A tyrosine on a strand of the pig major seminal plasma glycoprotein PSP-I marks the site considered here, with aspartates to one side and a patch of aliphatic side chains to the other. The binder is an antibody Fv whose heavy chain (HC) and light chain (LC) both reach this tyrosine.

The target sequence is LDYHACGGRLTDDYGTIFTYKGPKTECVWTLQVDPKYKLLVSIPTLNLTCGKEYVEILEGAPGSKSLGKFCEGLSILNRGSSGMTVKYKRDSGHPASPYEIIFLRDSQG

The starting design is VH: QITLKESGPTLVKPTQTLTLTCTFSGFSLSEILEFISWIRQPPGKALEWLASINFIDVKYYNPSLKSRLTVTKDTSKNQVVLTMTNMDPVDTATYYCARGYRLRLDYWGQGTLVTVSS VL: DIQMTQSPSSLSTSVGDRVTITCRASQDIDNYVAWYQQKPGKAPKLLIYDADNLESGVASRFSGSGSGTDFTFTISSLQPEDVATYFCQQTKNFSTTFGQGTKLEIK

Backbone model:
């Protein structure tokens, strides 16, 4: 499933979050699968403007442990709970750089 | 050039275990939504998905067959192996391996007919 | 499981005709449909993905449309080499399922 909006609740077993091109500077996606599964969040290539933009990945719901804030890198891959959070933030006035953030329900065993 | 090829026995007796190997070349699995999938097609019938595996060993199985299926990979040999236990004549089909992204299957092997018969 | 129901099950028409094949999903699958061509004794070939995207190297006479539960595959002008079975696939979830196929013949 392809997601282009700024934030929202995503309940599919897999999908891709694409760059939000609108005026909001902070987007929060909550990912939720059946509690018996875990989630994976992958960013194969991230090339944001460091200091001006970042993606943050949380292990669970909003307010849970941060697995990291990322502005650049290759093969970013994080495992979390059945309900992970992805945040994108940019400084006011800074245009959004392209990003693709992939999620996938992990296998049961 | 991307290729996939299925290998294994073409005749299996009821109750035996089928082991099929998919050997692929021209690509490496590198993204979590990239899968090697096994699909079968009984003669004259619809395709049925069996199992999928990605480069970090995330595995999915057809729920109706899950207890009979195991999929593994050997990345150093560019191989994916399917094992299906307790074969029955109704399992007679052409078995394909295919590469896909987000479940759409853009490259297929030629398939191998497996007949289950006494 | 999401069931995919194709219509018609077979179709016989003339070279140059417009061909329309439909698939209905048992639940909303957004645009997550792929279409395949399969010739006798051959592996399927992907033609269209995400309902309306033409796979690279596929002839422009093939197209797809739809969203939600109702999807359409079209051949704008049938050619002799298009004799095959065509089927849809839902790619919404990992229990992916295929339509039963539509056998296309030339009169």
């Amino acid at each position: 499933l392809d997601y282009h909006a700024c934030g929202g609740r995503l309940t599919d077993d897999y999908g891709t979050i694409f760059t939000y091109k609108g005026p909001k500077t902070e987007c929060v996606w909550t990912l939720q699968v059946d509690p018996k599964y875990k989630l994976l969040v992958s960013i194969p290539t991230l090339n944001l403007t460091c200091g001006k933009e970042y993606v943050e990945i949380l292990e669970g719901a909003p307010g849970s442990k941060s697995l990291g804030k990322f502005c650049e890198g290759l093969s970013i891959l994080n495992r979390g709970s059945s309900g992970m959070t992805v945040k994108y933030k940019r400084d006011s006035g800074h245009p959004a750089s392209p990003y693709e953030i992939i999620f996938l329900r992990d296998s049961q065993g | 050039q991307i290729t996939l090829k299925e290998s294994g026995p073409t005749l299996v007796k009821p109750t035996q275990t089928l082991t099929l190997t998919c050997t692929f070349s021209g690509f490496s699995l590198s993204e979590i939504l990239e899968f090697i999938s096994w699909i079968r097609q009984p003669p004259g019938k619809a395709l049925e998905w069996l199992a999928s595996i990605n480069f970090i060993d995330v595995k999915y199985y057809n729920p109706s067959l899950k207890s009979r299926l195991t999929v593994t990979k050997d990345t150093s040999k560019n191989q994916v192996v399917l094992t299906m236990t307790n074969m029955d004549p109704v399992d007679t089909a052409t078995y394909y391996c295919a590469r896909g992204y987000r479940l759409r299957l853009d490259y297929w092997g030629q398939g191998t007919l497996v007949t289950v018969s006494s | 499981d999401i069931q995919m129901t194709q219509s018609p099950s077979s179709l016989s028409t003339s070279v140059g005709d417009r061909v329309t094949i439909t698939c209905r999903a048992s639940q909303d699958i957004d645009n997550y449909v792929a279409w395949y061509q399969q010739k006798p004794g051959k592996a399927p070939k992907l033609l269209i993905y995400d309902a309306d995207n033409l796979e690279s190297g596929v002839a422009s006479r093939f197209s797809g449309s739809g969203s939600g539960t109702d999807f359409t595959f079209t051949i704008s002008s049938l050619q002799p080499e298009d004799v095959a079975t065509y089927f849809c696939q839902q790619t919404k979830n990992f229990s992916t399922t295929f339509g039963q196929g539509t056998k296309l013949e030339i009169k």

Every structure and outcome below is computed rather than measured, and is best read as a plausible estimate. Numbering runs sequentially along each chain, not by an antibody scheme. Binder residues carry HC or LC, and unprefixed residues belong to the target. Each step mutates the best design so far, the incumbent, and is compared with it.

The first step puts leucine in place of HC Phe35, tyrosine in place of LC Thr91 and leucine in place of LC Phe94. Both phenylalanines touch the target's Leu104, while LC Phe94 and the backbone of LC Thr91 engage Tyr14, the central tyrosine. If these mutations are made, the binder is predicted to bind about equally well, and the starting design stays. LC Tyr91 keeps the backbone hydrogen bond, and LC Leu94 keeps the old partners and adds Asp13, but HC Leu35 has no lasting contact. Gains and losses may cancel.

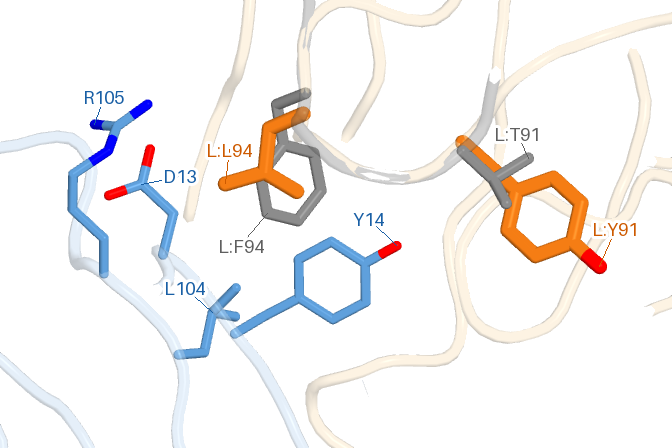
Leucine in place of LC Phe94 and tyrosine in place of LC Thr91, with old side chains gray, new ones orange, and target Asp13, Tyr14, Leu104 and Arg105 blue. Each close-up shows one of several predicted models, with close polar atoms joined by dashes; the discussion ignores those that don't recur across predictions.

Next comes leucine in place of HC Tyr60, a CDR-H2 residue that lies against Leu104 and Arg105 and hydrogen-bonds to the latter's backbone. The sequence containing this leucine is predicted to bind more tightly and becomes the incumbent. HC Leu60 only grazes Arg105, but HC Ile32 now reaches Leu40 and LC Phe94 engages Asp13. Removing the bulky tyrosine may let other loops settle more favorably.

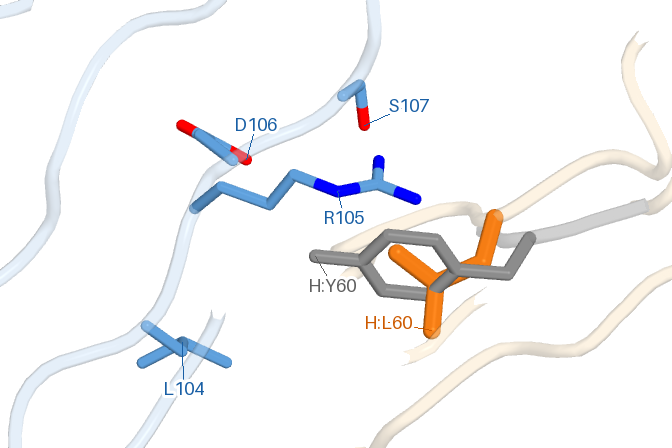
Leucine in place of HC Tyr60, with target Leu104, Arg105, Asp106 and Ser107.

In CDR-L3, tyrosine in place of LC Asn93 is paired with tryptophan in place of LC Phe94. The asparagine rests on Asp13, and the phenylalanine spans Asp13, Tyr14, Leu104 and Arg105. Relative to the incumbent, predicted binding deteriorates sharply. No reliable arrangement of the complex emerges, so new contacts cannot be assigned. The larger rings may crowd the loop, though neither can be blamed individually.

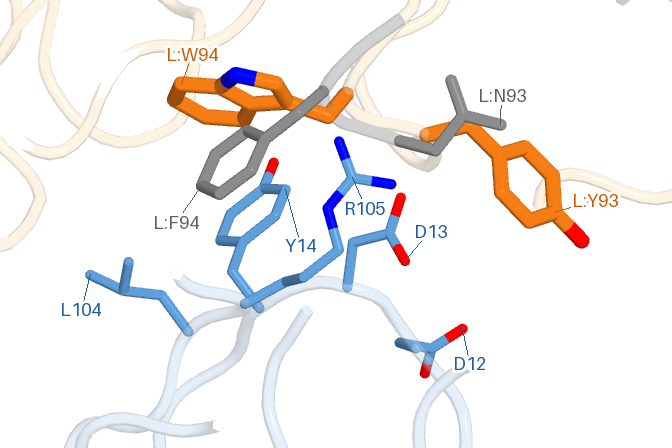
Tryptophan in place of LC Phe94 and tyrosine in place of LC Asn93, with target Asp12, Asp13, Tyr14, Leu104 and Arg105.

The same loop then receives asparagine in place of LC Lys92, valine in place of LC Asn93 and arginine in place of LC Phe94. The lysine forms a salt bridge with Asp12, and the other two both touch Asp13. Following these mutations, the binder is expected to bind far less tightly. Its placement is uncertain. Losing the ion pair and bringing charge to a largely nonpolar contact are both possible causes.

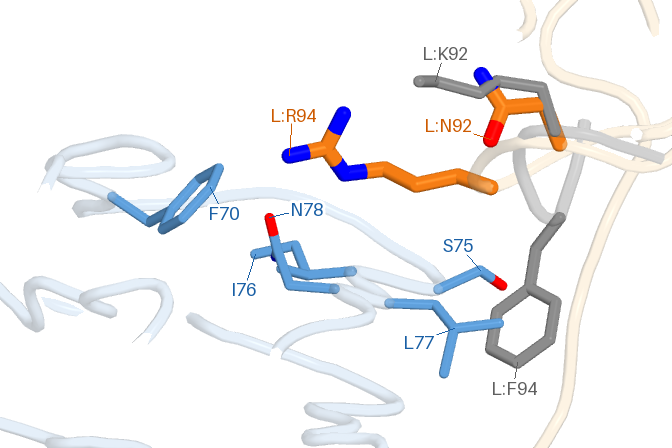
Arginine in place of LC Phe94 and asparagine in place of LC Lys92, with the old binder overlaid on the new pose beside target Phe70, Ser75, Ile76, Leu77 and Asn78.

CDR-H2 takes asparagine in place of HC Val58, which contacts Leu104 and Asp106, and serine in place of HC Lys59, whose backbone hydrogen-bonds to Ser107. When this pair is modelled, the complex is greatly destabilized. The geometry is too doubtful to interpret, but a polar amide is plausibly a poor partner for Leu104. The serine may also contribute.

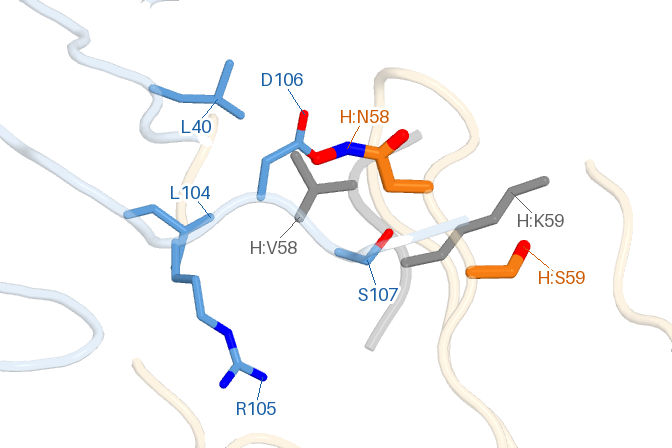
Asparagine in place of HC Val58 and serine in place of HC Lys59, with target Leu40, Leu104, Asp106 and Ser107.

Methionine in place of HC Arg102 alters a CDR-H3 residue that forms a salt bridge with Asp2, lies along Tyr14 and hydrogen-bonds to Thr16. If this mutation is made, the binder is predicted to bind far worse. It has no dependable position on the target. Methionine is long and flexible like arginine, which suggests that the charged, hydrogen-bonding tip is what matters.

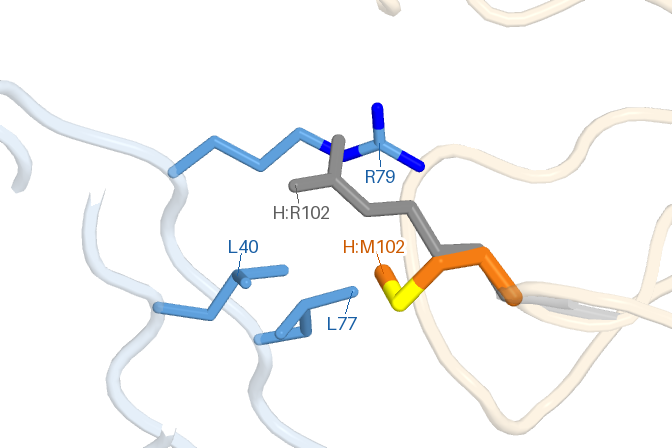
Methionine in place of HC Arg102, with the old binder overlaid on the new pose beside target Leu40, Leu77 and Arg79.

In CDR-H1, tyrosine goes in place of HC Leu33, which nestles among Tyr14, Ile102 and Leu104. The sequence containing it is predicted to bind far more loosely. The ring keeps Tyr14 and Ile102 and hydrogen-bonds to the backbones of Gly15 and Phe103, but it leaves Leu104, and HC Ile32 leaves Leu40. The added hydrogen bonds apparently do not repay the disturbed hydrophobic fit.

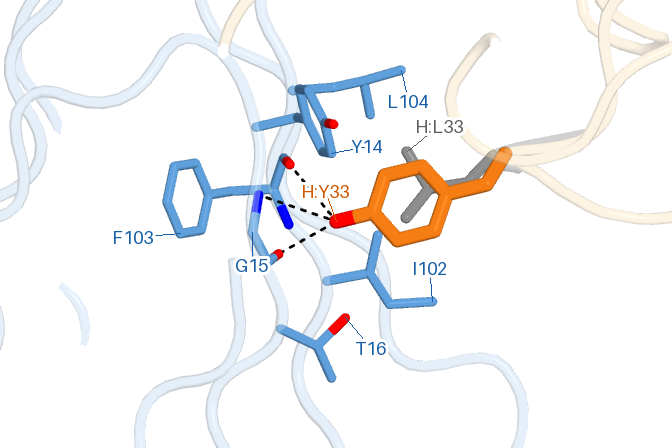
Tyrosine in place of HC Leu33, with target Tyr14, Gly15, Ile102, Phe103 and Leu104.

Isoleucine in place of HC Arg102 returns to the partner of Asp2, Tyr14 and Thr16. Compared with the incumbent, computed binding weakens greatly. Isoleucine still touches Tyr14 but can make neither the salt bridge nor the bond to Thr16, and HC Leu33 slips away from Tyr14. Together with the methionine result, this implies that nonpolar contact alone is insufficient here.

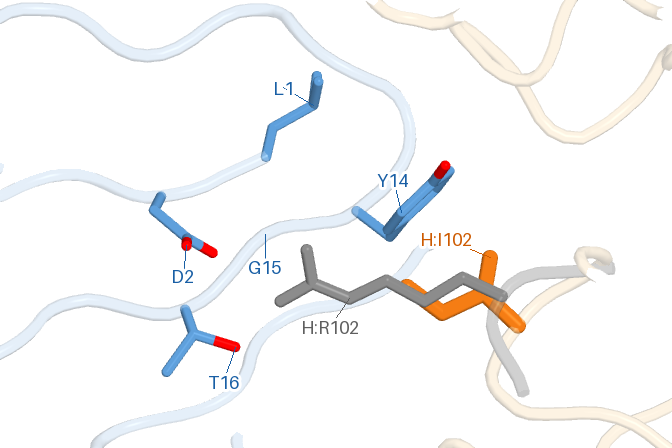
Isoleucine in place of HC Arg102, with target Leu1, Asp2, Tyr14 and Thr16.

The next step puts arginine in place of LC Tyr32, the CDR-L1 residue resting on Leu1. Following this mutation, the binder is expected to bind less tightly, and the incumbent stands. The arginine keeps Leu1 and adds a salt bridge with Asp2, while elsewhere Leu40 exchanges HC Ile56 for HC Val58. These contacts do not readily explain the decline.

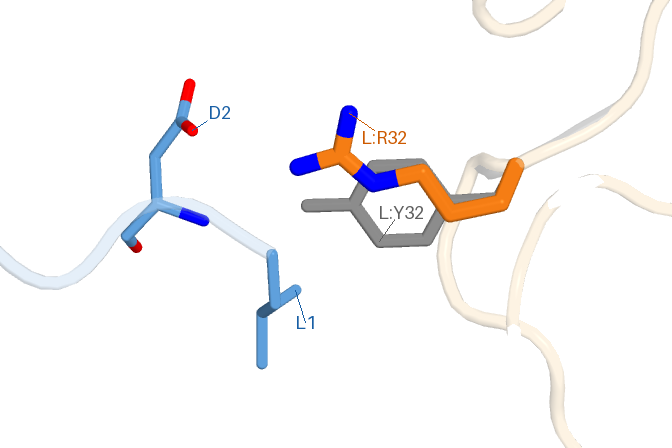
Arginine in place of LC Tyr32, with target Leu1 and Asp2.

Serine in place of LC Asn93 shortens a side chain that leans on Asp13. When it is modelled, the stability of the complex is essentially unaffected, and the asparagine is retained. The serine hydrogen-bonds to Asp13, a bond perhaps worth little more than those both groups would make with water.

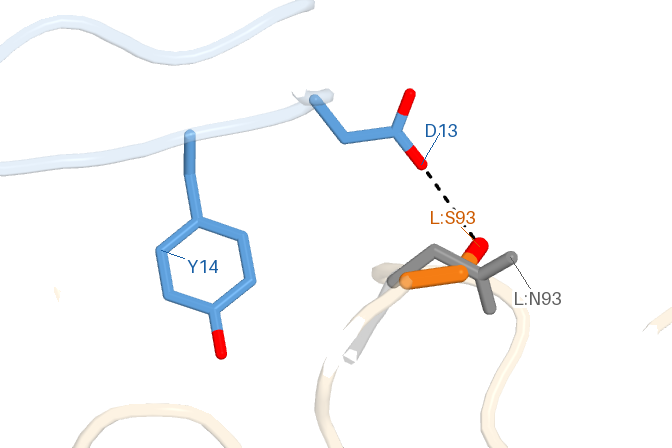
Serine in place of LC Asn93, with target Asp13 and Tyr14.

Tyrosine in place of HC Ile32 changes a CDR-H1 residue that touches Leu40, Ser42, Ile102 and Leu104. If this mutation is made, binding is predicted to be much worse. The tyrosine hydrogen-bonds to Ser42 and touches Pro44 and Ile102, but gives up both leucines, and HC Arg102 loses its bond to Thr16. As at the neighboring position, a compact aliphatic group seems to fit this patch better than a long ring.

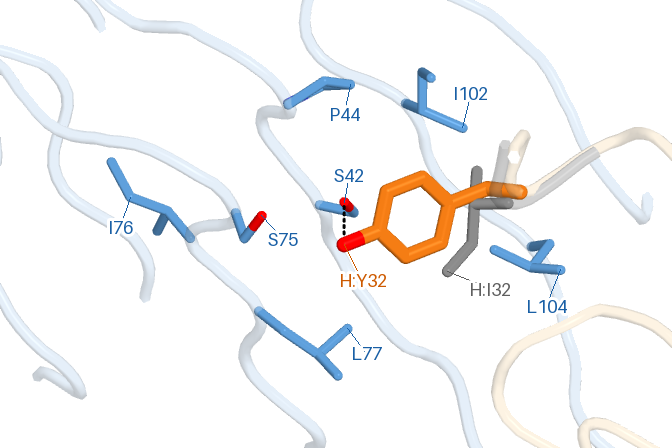
Tyrosine in place of HC Ile32, with target Ser42, Pro44, Ile102 and Leu104.

Alanine in place of HC Gly100 accompanies valine in place of LC Phe94. The glycine, in CDR-H3, makes no consistent contact, whereas the phenylalanine touches Asp13, Tyr14, Leu104 and Arg105. The sequence containing both mutations is predicted to bind with about unchanged tightness and is not adopted. The alanine stays clear of the target, and the valine keeps only Asp13. HC Phe35 now meets Leu104 and HC Leu103 meets Tyr14, which may compensate for the missing ring.

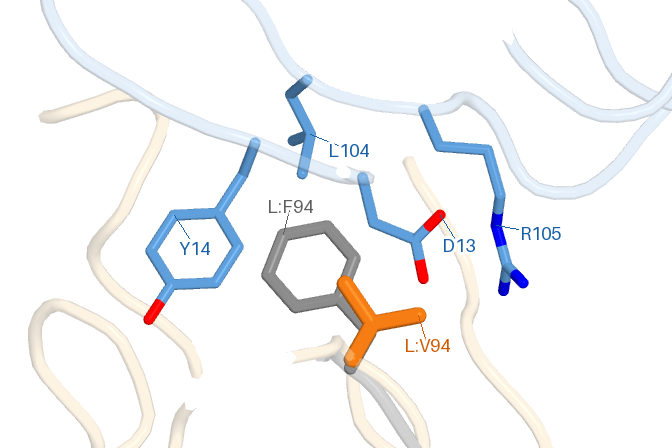
Valine in place of LC Phe94, with target Asp13, Tyr14, Leu104 and Arg105.

Arginine in place of LC Tyr32 is then combined with valine in place of LC Phe94, replacing the ring on Leu1 and the ring spanning Asp13, Tyr14, Leu104 and Arg105. Relative to the incumbent, predicted binding improves slightly, and both mutations are carried forward. The arginine touches Leu1 and pairs with Asp2, the valine holds Asp13, and HC Phe35 and HC Leu103 again reach the target. Since this arginine is unfavorable alone, its effect appears to depend on context, perhaps on how the chains settle around the smaller valine.

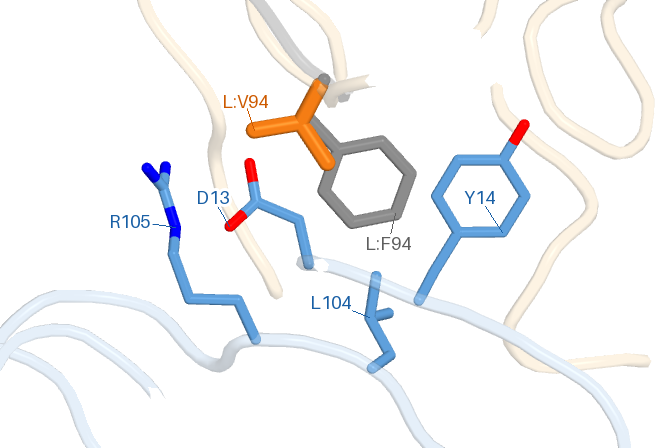
Valine in place of LC Phe94, drawn among target Asp13, Tyr14, Leu104 and Arg105.

Tryptophan in place of HC Leu33 revisits the contact with Tyr14, Ile102 and Leu104. Following this mutation, the binder is expected to bind much less tightly. The indole spreads onto Gly15 and Thr16 and abandons Leu104, while HC Arg102 loses its hydrogen bonds to Tyr14 and Thr16. Like tyrosine, it is probably too large for the space that leucine fills.

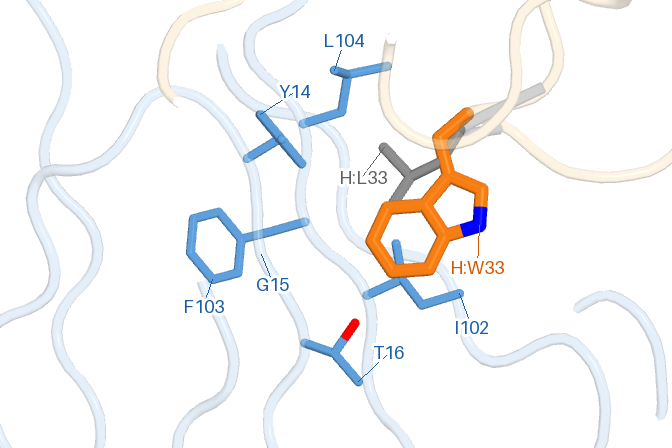
Tryptophan in place of HC Leu33, with target Tyr14, Gly15, Thr16, Ile102 and Leu104.

Another step brings histidine in place of HC Leu60, alanine in place of HC Gly100 and methionine in place of HC Leu103. Of the old residues, the first brushes Arg105, the second has no regular partner and the third lies on Tyr14. When these mutations are modelled, the complex is stabilized, and the variant becomes the incumbent. The histidine contacts Leu104 and hydrogen-bonds to the Arg105 backbone, the methionine keeps Tyr14, and the alanine remains out of contact. Histidine may offer the original tyrosine's interactions with less bulk, but its share of the gain is not isolated.

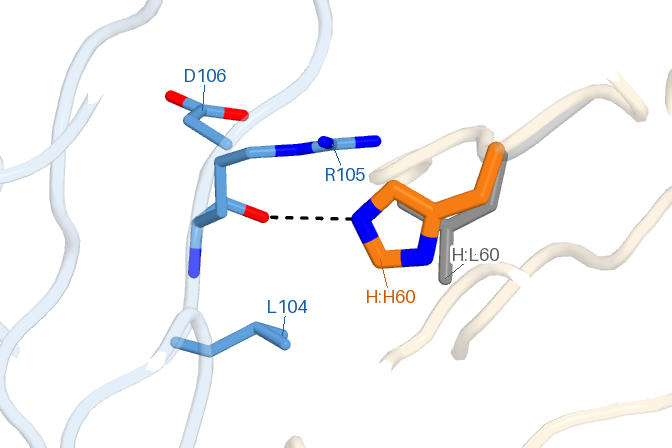
Histidine in place of HC Leu60, with target Leu104, Arg105 and Asp106.

Phenylalanine in place of HC Ile32 comes with tyrosine in place of HC Val58 and leucine in place of LC Lys92. The isoleucine touches Ser42, Ile102 and Leu104, the valine touches Leu104 and Asp106, and the lysine pairs with Asp12. If all three mutations are made, the binder is predicted to bind far worse. No trustworthy structure results. Crowding around Leu104, removal of the charge facing Asp12, or both could be responsible.

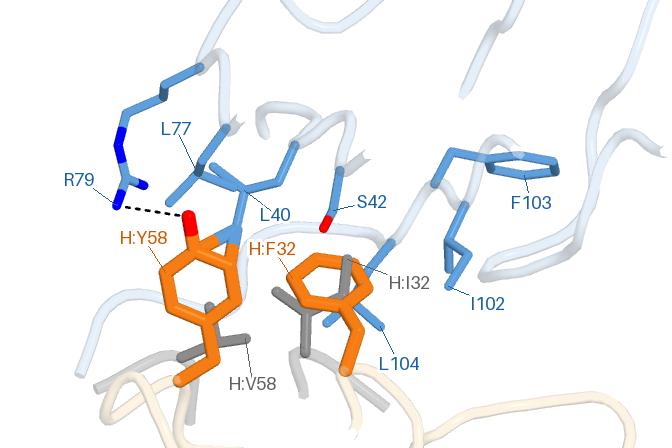
Phenylalanine in place of HC Ile32 and tyrosine in place of HC Val58, with target Leu40, Ser42, Leu77, Ile102 and Leu104.

Glutamate in place of LC Asn93 changes a residue that now only skims Asp13 and Tyr14. The sequence containing it is predicted to bind about as tightly as the incumbent, which stays. The glutamate is equally peripheral, and LC Lys92 picks up a contact with Leu1. Such light engagement may explain why a negative charge is tolerated near Asp13.

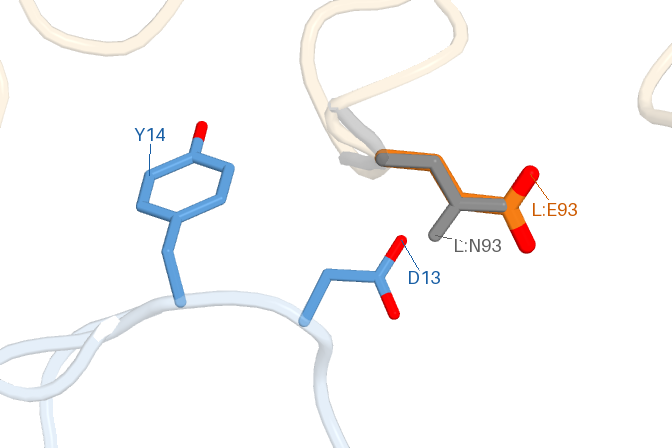
Glutamate in place of LC Asn93, with target Asp13 and Tyr14.

The best design overall differs from the start by HC His60, HC Ala100, HC Met103, LC Arg32 and LC Val94. It is predicted to bind far better than the start, through a confidently modelled interface.

Its sequence is VH: QITLKESGPTLVKPTQTLTLTCTFSGFSLSEILEFISWIRQPPGKALEWLASINFIDVKHYNPSLKSRLTVTKDTSKNQVVLTMTNMDPVDTATYYCARAYRMRLDYWGQGTLVTVSS VL: DIQMTQSPSSLSTSVGDRVTITCRASQDIDNRVAWYQQKPGKAPKLLIYDADNLESGVASRFSGSGSGTDFTFTISSLQPEDVATYFCQQTKNVSTTFGQGTKLEIK

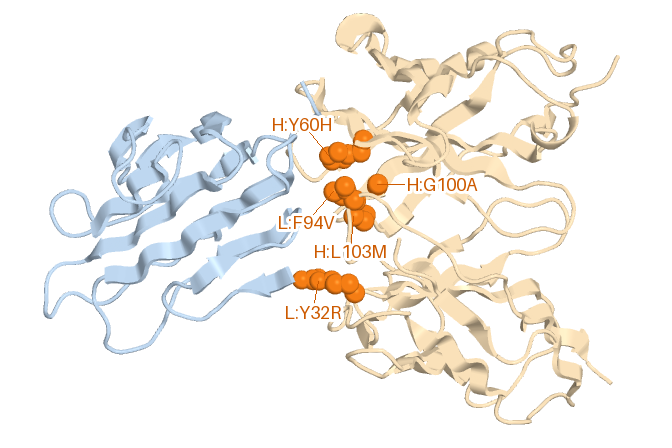
The whole final complex, with the target pale blue, the binder pale orange and the side chains that differ from the start as orange spheres.

Against PSP-I, the predictions favor compact hydrophobic side chains over Tyr14, Ile102 and Leu104. HC Ile32, HC Leu33 and HC Val58 supply them, supported by HC Phe35 on Leu104 and HC Met103 on Tyr14. Around this core they favor positive charge and hydrogen bonding. The clearest case is HC Arg102, which bonds to Tyr14 and Thr16 in the best design. There LC Lys92 pairs with Asp12, though it is never varied alone, and LC Arg32 pairs with Asp2, a mutation favored only alongside LC Val94. Near Arg105, HC position 60 appears to prefer something smaller than tyrosine, either leucine or, with its accompanying mutations, histidine. LC position 93 accepts serine or glutamate without gain.

The predictions disfavor large aromatic rings at HC positions 32 and 33 and nonpolar replacements for HC Arg102. Above all, they favor preserving the close aliphatic fit on Leu104 over adding hydrogen bonds at its expense.